# Minibinder variants against UPF0122 protein H9702_09440

The target was UPF0122 protein H9702_09440 from Erysipelotrichaceae, possibly a single domain of it.

Target sequence: MTTRKDPFEINLLLDAYETLLTPKQQEVMRLHYREDFSLSEISEALSISRAGALDHIRRASDSLYDYEQRLHLLSRNAELRTLLPALRVHCDRQGQAIIDQLEDLIS

Starting binder sequence: DLLKRLLDILEEFIRDFSKFLDRFARRYRRYIRRHRGGGRRTRRYFRQFSRYYRQYRRKLLKIYLQLRSQ

The two are predicted to dock like this:
Amino acid sequence: MTTRKDPFEINLLLDAYETLLTPKQQEVMRLHYREDFSLSEISEALSISRAGALDHIRRASDSLYDYEQRLHLLSRNAELRTLLPALRVHCDRQGQAIIDQLEDLIS
Amino acid sequence: DLLKRLLDILEEFIRDFSKFLDRFARRYRRYIRRHRGGGRRTRRYFRQFSRYYRQYRRKLLKIYLQLRSQ
């Protein structure tokens, strides 16, 4: 059992990893989490079964969490956002410029 | 202490990006082969995504080397 699905969390994962999903998965996830379509509405719109729509959502969600487990883009950027200001206080001008580059990269 | 932690995070990031990009390229080739060319929109999105992460990794490596040398 993975963590409870949170629409805010799923949308963050979609922002980071959406293009790694199949085109069908992208379409289903956008309808469900960004347009708030029900499974019945997705089934009707895409001419697939309700069970098929649910399966696409499950597989896409599992893939999104798997990508974050492998890359940690969301968690590492969050950690860097707390770490970099603390480190900047101790840096000279050259170090601050390097930290600025990293802050730009993760923004 | 803080610098050591930052260097550790960057090393893990770069390692994970390298593994991910290799795996992503293989998955993309399987998808294209299975779907006989795929759609133009899907191929464009895949290339843009791959380019973004390669550039991201390159910037991370550059920053890491600068910090490590000091």

Every binding outcome here came from a prediction, as did every structure; none was measured.

## 1. R27H

Computed binding went down with R27H, in the binder's first helix. The arginine had only grazed target Y67, and the histidine variant could not be placed reliably, so the contacts offered no explanation. The starting design remained the parent sequence.

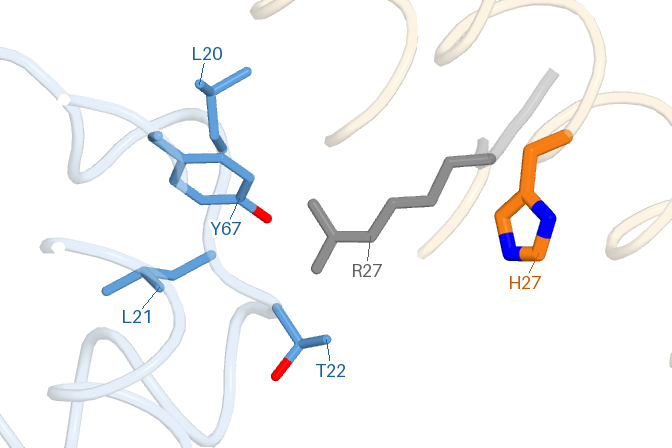
R27H near target L20, L21, T22 and Y67, with the old side chain in gray, the new one in orange and target residues in blue. Each close-up shows one of several predicted models, with close polar atoms joined by dashes; only those that persist from model to model count as bonds in the text.

## 2. R23Y

R23Y, also in the first helix, raised computed binding sharply. The arginine had sat close to target R70, pairing positive charge with positive charge. Tyrosine instead packed against target Y67 and R70 and hydrogen-bonded to D66, while binder R27 gained a salt bridge to D66. Exchanging repulsion for ring packing probably drove the gain. This variant became the parent sequence.

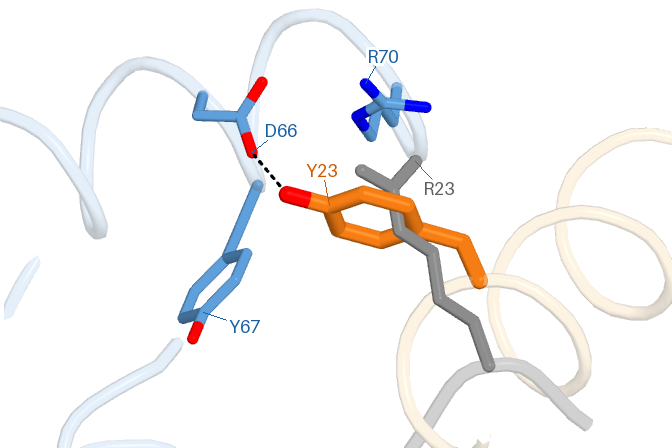
R23Y with target D66, Y67 and R70.

## 3. F20W

The F20W variant was expected to be a weaker binder. The first-helix phenylalanine had nestled among target L20, Y67, R70 and L71. Tryptophan lost Y67, and the binder's F13 and F24 lost packing against target L71 and L20, respectively. The larger ring may have fitted this site poorly and disturbed its neighbors. F20 was retained.

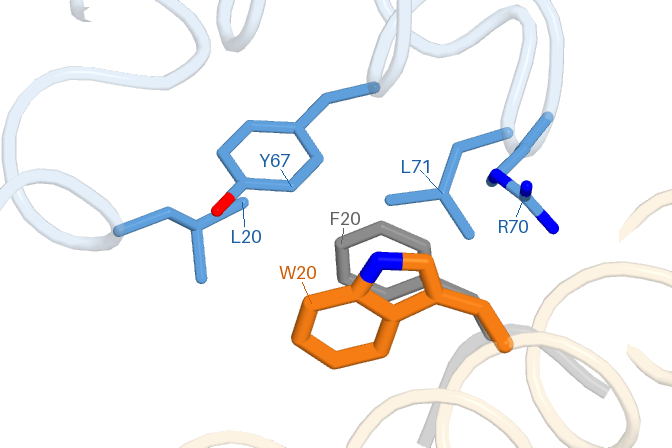
F20W among target L20, Y67, R70 and L71.

## 4. I9K and Q66V

With I9K in the first helix and Q66V in the second, computed binding fell steeply. Lysine traded the isoleucine's packing on target E79 and L80 for a salt bridge to E79, and the salt bridges of binder R5 and E12 disappeared. Valine touched target I98, as glutamine had. Lost hydrophobic cover over L80 was a plausible cause, but neither mutation was tested alone. Both were dropped.

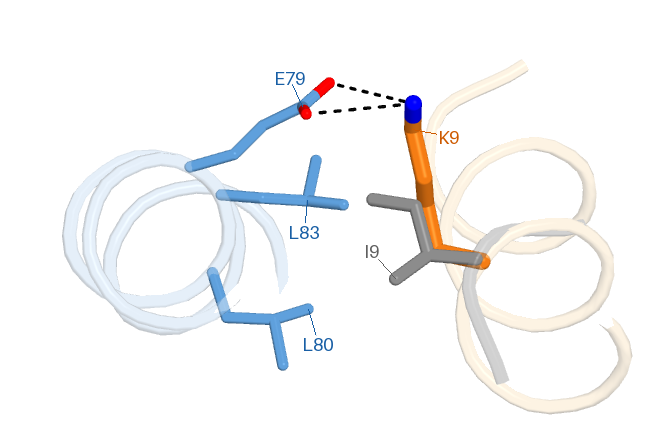
I9K beside target E79, L80 and L83.

## 5. R5Y

R5Y left computed binding essentially unchanged. Near the start of the first helix, a salt bridge to target E79 gave way to a hydrogen bond with the same residue and packing on L83. The two sets of interactions appeared to be of similar value, and the parent sequence kept R5.

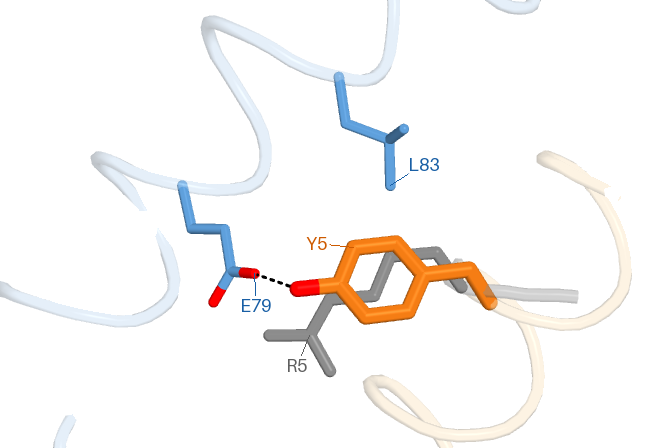
R5Y with target E79 and L83.

## 6. Y56R

Y56R, in the second helix, lowered computed binding. Tyrosine had lain against target L73 and L105. Arginine still touched L105 and hydrogen-bonded to its backbone, but no longer packed on L73, and binder F13 and F24 also lost packing. An aromatic ring probably suited these leucines better than a flexible, charged side chain. The mutation was discarded.

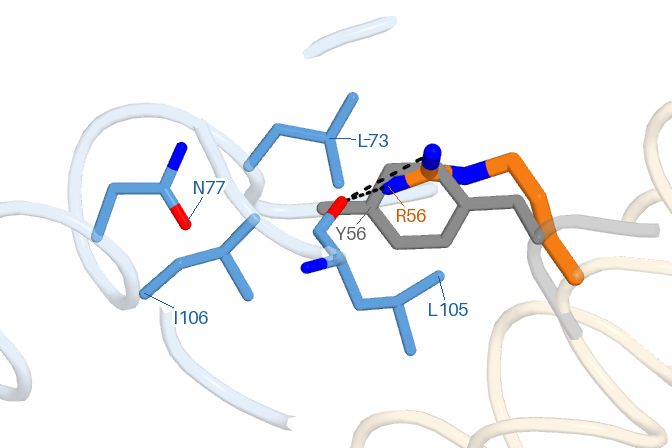
Y56R near target L73, N77, L105 and I106.

## 7. F17I

F17I was expected to give a stronger binder. Isoleucine barely reached target L71, against which the first-helix phenylalanine had packed. Elsewhere, binder L6, I9 and Y53 gained packing on target L102, R76 and L71, respectively, although the E12 salt bridge and some packing by F13 and F24 were lost. The smaller side chain may have let the helices settle differently against the target. F17I entered the parent sequence.

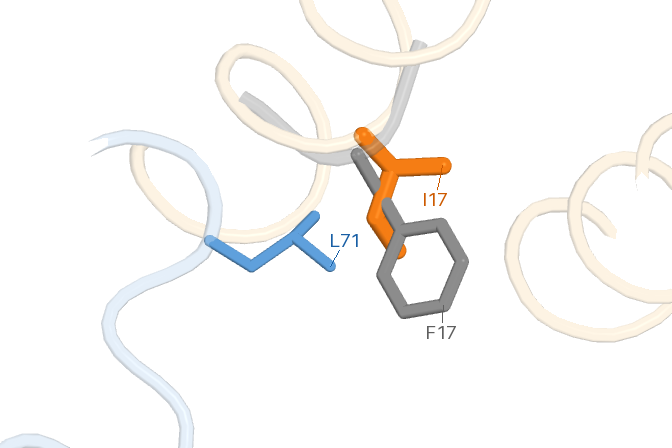
F17I next to target L71.

## 8. E12Q

Computed binding held steady with E12Q. In this parent sequence, the first-helix glutamate made only marginal contact with target R76, and glutamine did the same, so removing the charge apparently cost little. Binder Y45 gained a hydrogen bond to target Q26 without evident benefit. E12 stayed.

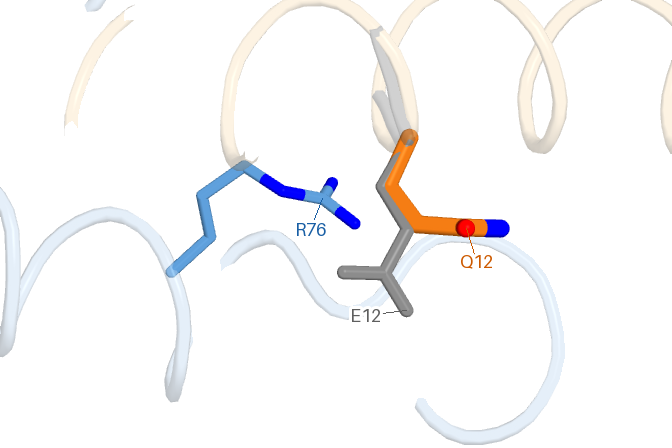
E12Q beside target R76.

## 9. Y23F

Y23F made no appreciable difference to computed binding. Removing the hydroxyl eliminated the hydrogen bond to target D66, while the ring still rested on R70. This suggested that the earlier gain at binder position 23 came from ring packing and relief of repulsion, rather than from that bond. The parent sequence kept tyrosine.

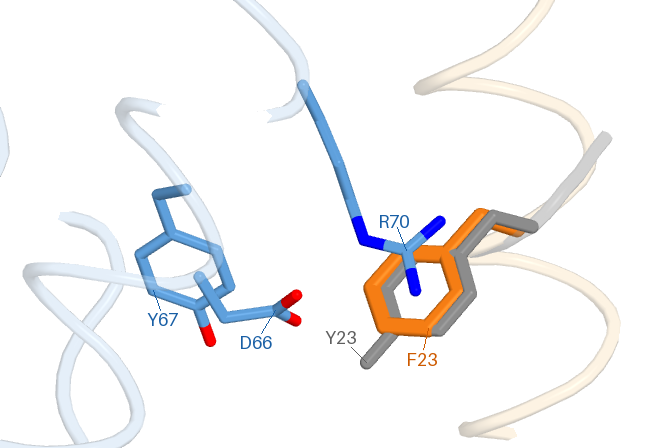
Y23F with target D66, Y67 and R70.

## 10. D16M

The D16M variant was expected to be a much weaker binder. The first-helix aspartate had formed a salt bridge with target R76, which uncharged methionine cannot do. No dependable binding geometry emerged for the variant, so loss of that pairing was a likely but unconfirmed explanation. D16 was kept.

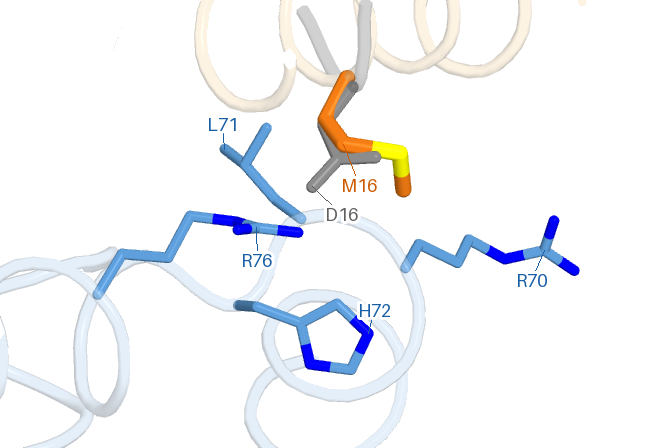
D16M near target R70, L71, H72 and R76.

## 11. L67M

After L67M, near the end of the second helix, computed binding stayed about level. Methionine packed on target I98 just as leucine had, consistent with either hydrophobic side chain serving there. Binder L3 and L6 lost contact with target L87 and L102, respectively, at no clear cost. The mutation was not adopted.

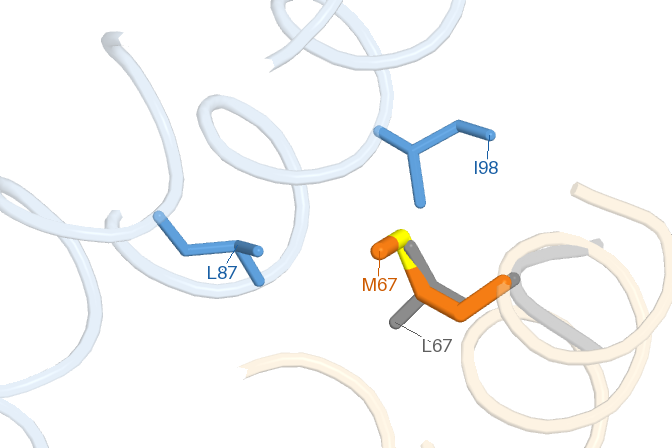
L67M with target L87 and I98.

## 12. F13S

F13S had little effect on computed binding. The first-helix phenylalanine had packed on target L73 and R76, whereas serine scarcely reached R76. However, binder I17 and Y56 gained packing on target L71 and L73, respectively, and binder E12 recovered its salt bridge to R76. These neighbors may have compensated for the missing ring. The parent sequence was unchanged.

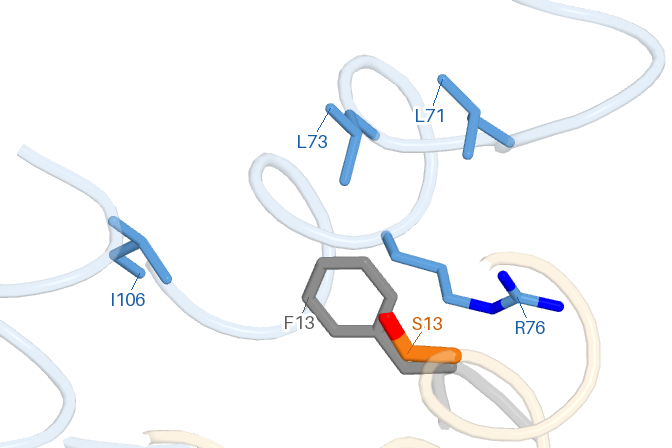
F13S near target L71, L73, R76 and I106.

## 13. F13I and F20Y

Combining F13I and F20Y in the first helix sent computed binding far down. Isoleucine preserved the contacts with target L73 and R76. Tyrosine kept those with target Y67, R70 and L71 but lost L20, and binder Y23 lost its hydrogen bond to target D66. A hydroxyl may have been unwelcome in this largely nonpolar site, which would fit the poor tolerance of tryptophan, but a cost from F13I could not be excluded. Neither mutation was retained.

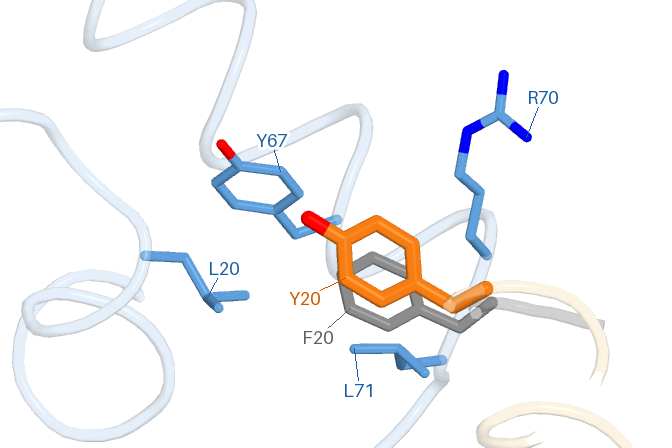
F20Y among target L20, Y67, R70 and L71.

## 14. F13Q and Q70L

Computed binding went up when F13Q was paired with Q70L. Glutamine at binder position 13 maintained packing on target L73 and R76 and added a hydrogen bond to the backbone of L71. At the binder's C-terminus, leucine kept the contact with target I98 and extended it to Q94. Binder E12 also regained its salt bridge to target R76. Either the new polar bond or the added nonpolar surface could have helped, and their contributions were not separated. Both mutations joined the parent sequence.

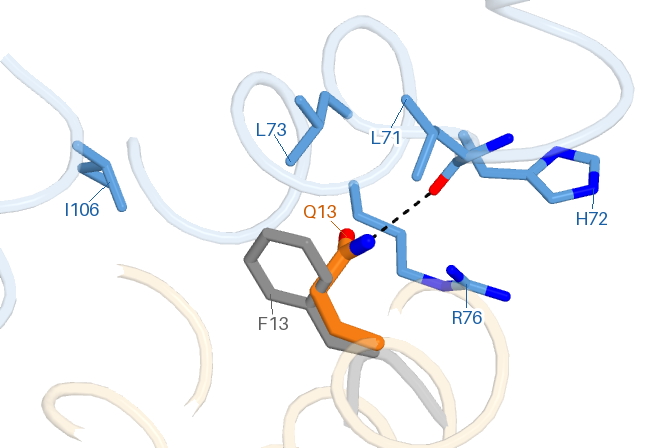
F13Q with target L71, H72, L73, R76 and I106.

## 15. L2G and L3V

L2G and L3V together left computed binding much as it was. At the binder's N-terminus, L2 had packed on target L83, A86 and L87, and L3 on L87. The smaller replacements only brushed this surface, and binder L6 lost contact with L83. This end of the interface therefore seemed to contribute little. The parent sequence kept both leucines.

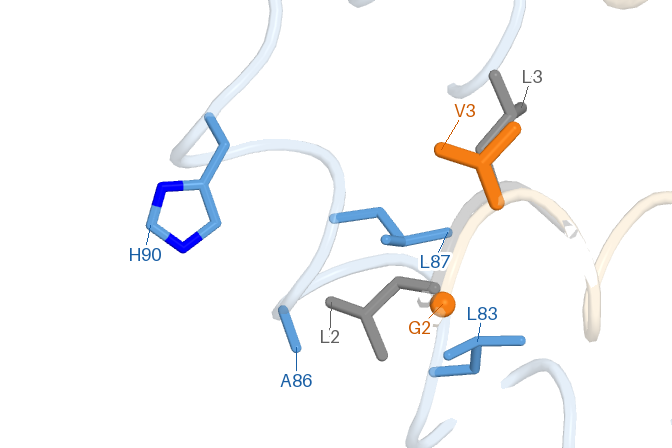
L2G and L3V near target L83, A86, L87 and H90.

## 16. L6E

A large drop in computed binding followed L6E. The first-helix leucine had sat against target L83, L84 and L87, and the glutamate variant could not be positioned with confidence. Burying a negative charge among leucines would carry a heavy desolvation cost, which probably explained the result. L6 was preserved.

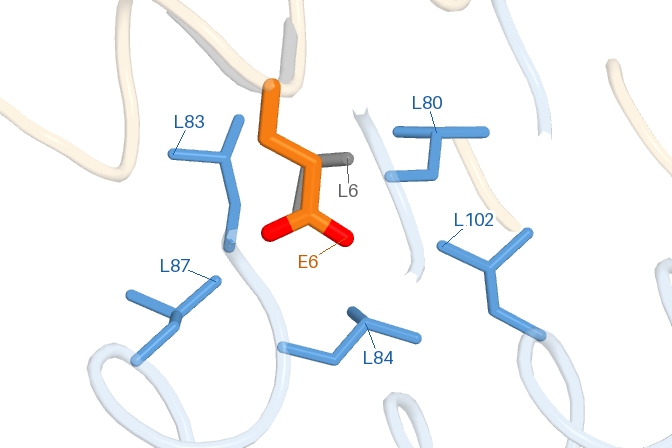
L6E amid target L80, L83, L84, L87 and L102.

## 17. E12Q

E12Q, now made in a parent sequence where E12 formed a salt bridge with target R76, again left computed binding about the same. Glutamine lost the bridge and barely met R76. That pairing thus appeared dispensable, perhaps because binder D16 already supplied a countercharge. The mutation was not carried forward.

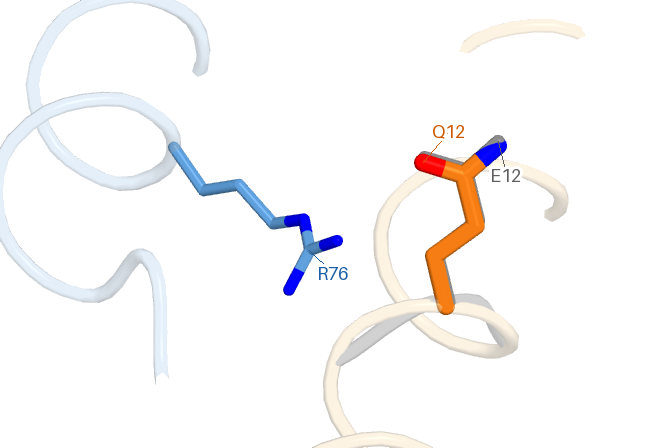
E12Q next to target R76.

## 18. L2K and E12R

The variant carrying L2K and E12R was expected to bind about as well as the parent sequence. Lysine kept the leucine's contacts with target L83, A86 and L87, presumably through its aliphatic stem. Arginine gave up the salt bridge and made little contact with target R76, which may have limited repulsion. Both first-helix positions again looked permissive, and neither mutation was kept.

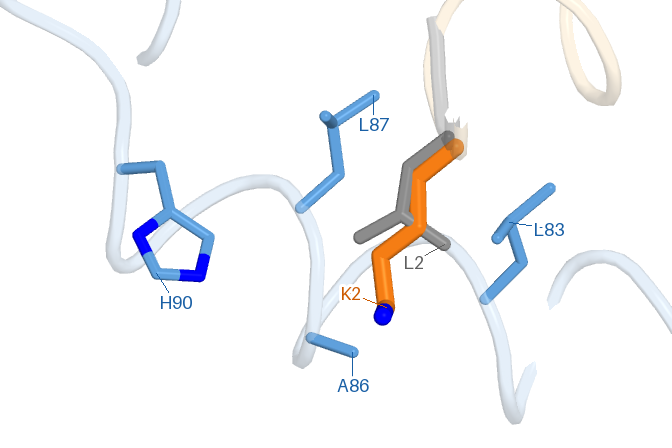
L2K with target L83, A86, L87 and H90.

## 19. F49N

F49N, in the second helix, increased computed binding. Phenylalanine had packed on target T19 and L20. Asparagine maintained those contacts and hydrogen-bonded to both the side chain and the backbone of T19. Binder F24 also regained packing on target L20, and binder Y45 bonded to the L20 backbone while losing contact with P23. The compact amide probably satisfied polar groups that the ring could only cover. F49N was carried forward.

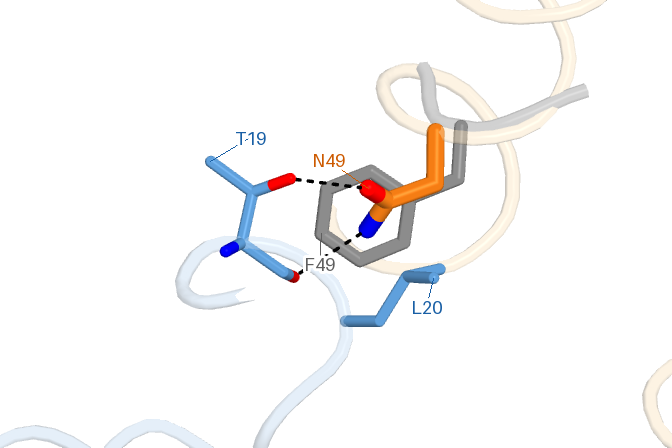
F49N beside target T19 and L20.

## Final design

The best design carried F13Q, F17I, R23Y, F49N and Q70L. It had a confidently modelled interface and was expected to be a much stronger binder than the starting design.

Final binder sequence: DLLKRLLDILEEQIRDISKFLDYFARRYRRYIRRHRGGGRRTRRYFRQNSRYYRQYRRKLLKIYLQLRSL

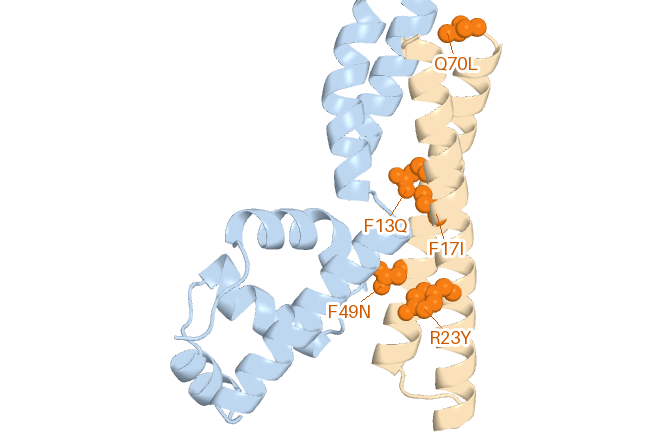
The final complex, with the target in pale blue, the binder in pale orange and side chains that differ from the start as orange spheres.

## What the predictions favored

The predictions favored hydrophobic side chains over the target's leucine-rich surface. Binder L6 sat against target L83, L84 and L87, binder F20 among target L20, Y67, R70 and L71, and binder Y56 across target L73 and L105. Glutamate at 6, tryptophan at 20 and arginine at 56 were all disfavored. Lysine at 9 and tyrosine at 20 also warranted caution, although each was tested only alongside another mutation. At binder position 17, isoleucine was preferred to the bulkier phenylalanine.

Around the target's arginines, the predictions favored keeping the acidic D16 opposite R76 and placing tyrosine or phenylalanine, rather than another positive charge, at binder position 23 opposite R70. Arginine was preferred to histidine at 27, for unclear reasons. Amides appeared useful where they could reach the target backbone: N49 at target T19 and, with less certainty, Q13 at target L71, whose benefit could not be separated from that of binder L70 packing on target Q94 and I98.

Binder positions 2, 3, 5, 12 and 67 tolerated the substitutions tried. A design for this target would therefore be expected to depend most on well-fitted hydrophobic packing, an acidic partner for target R76 and the absence of like-charge repulsion at target R70.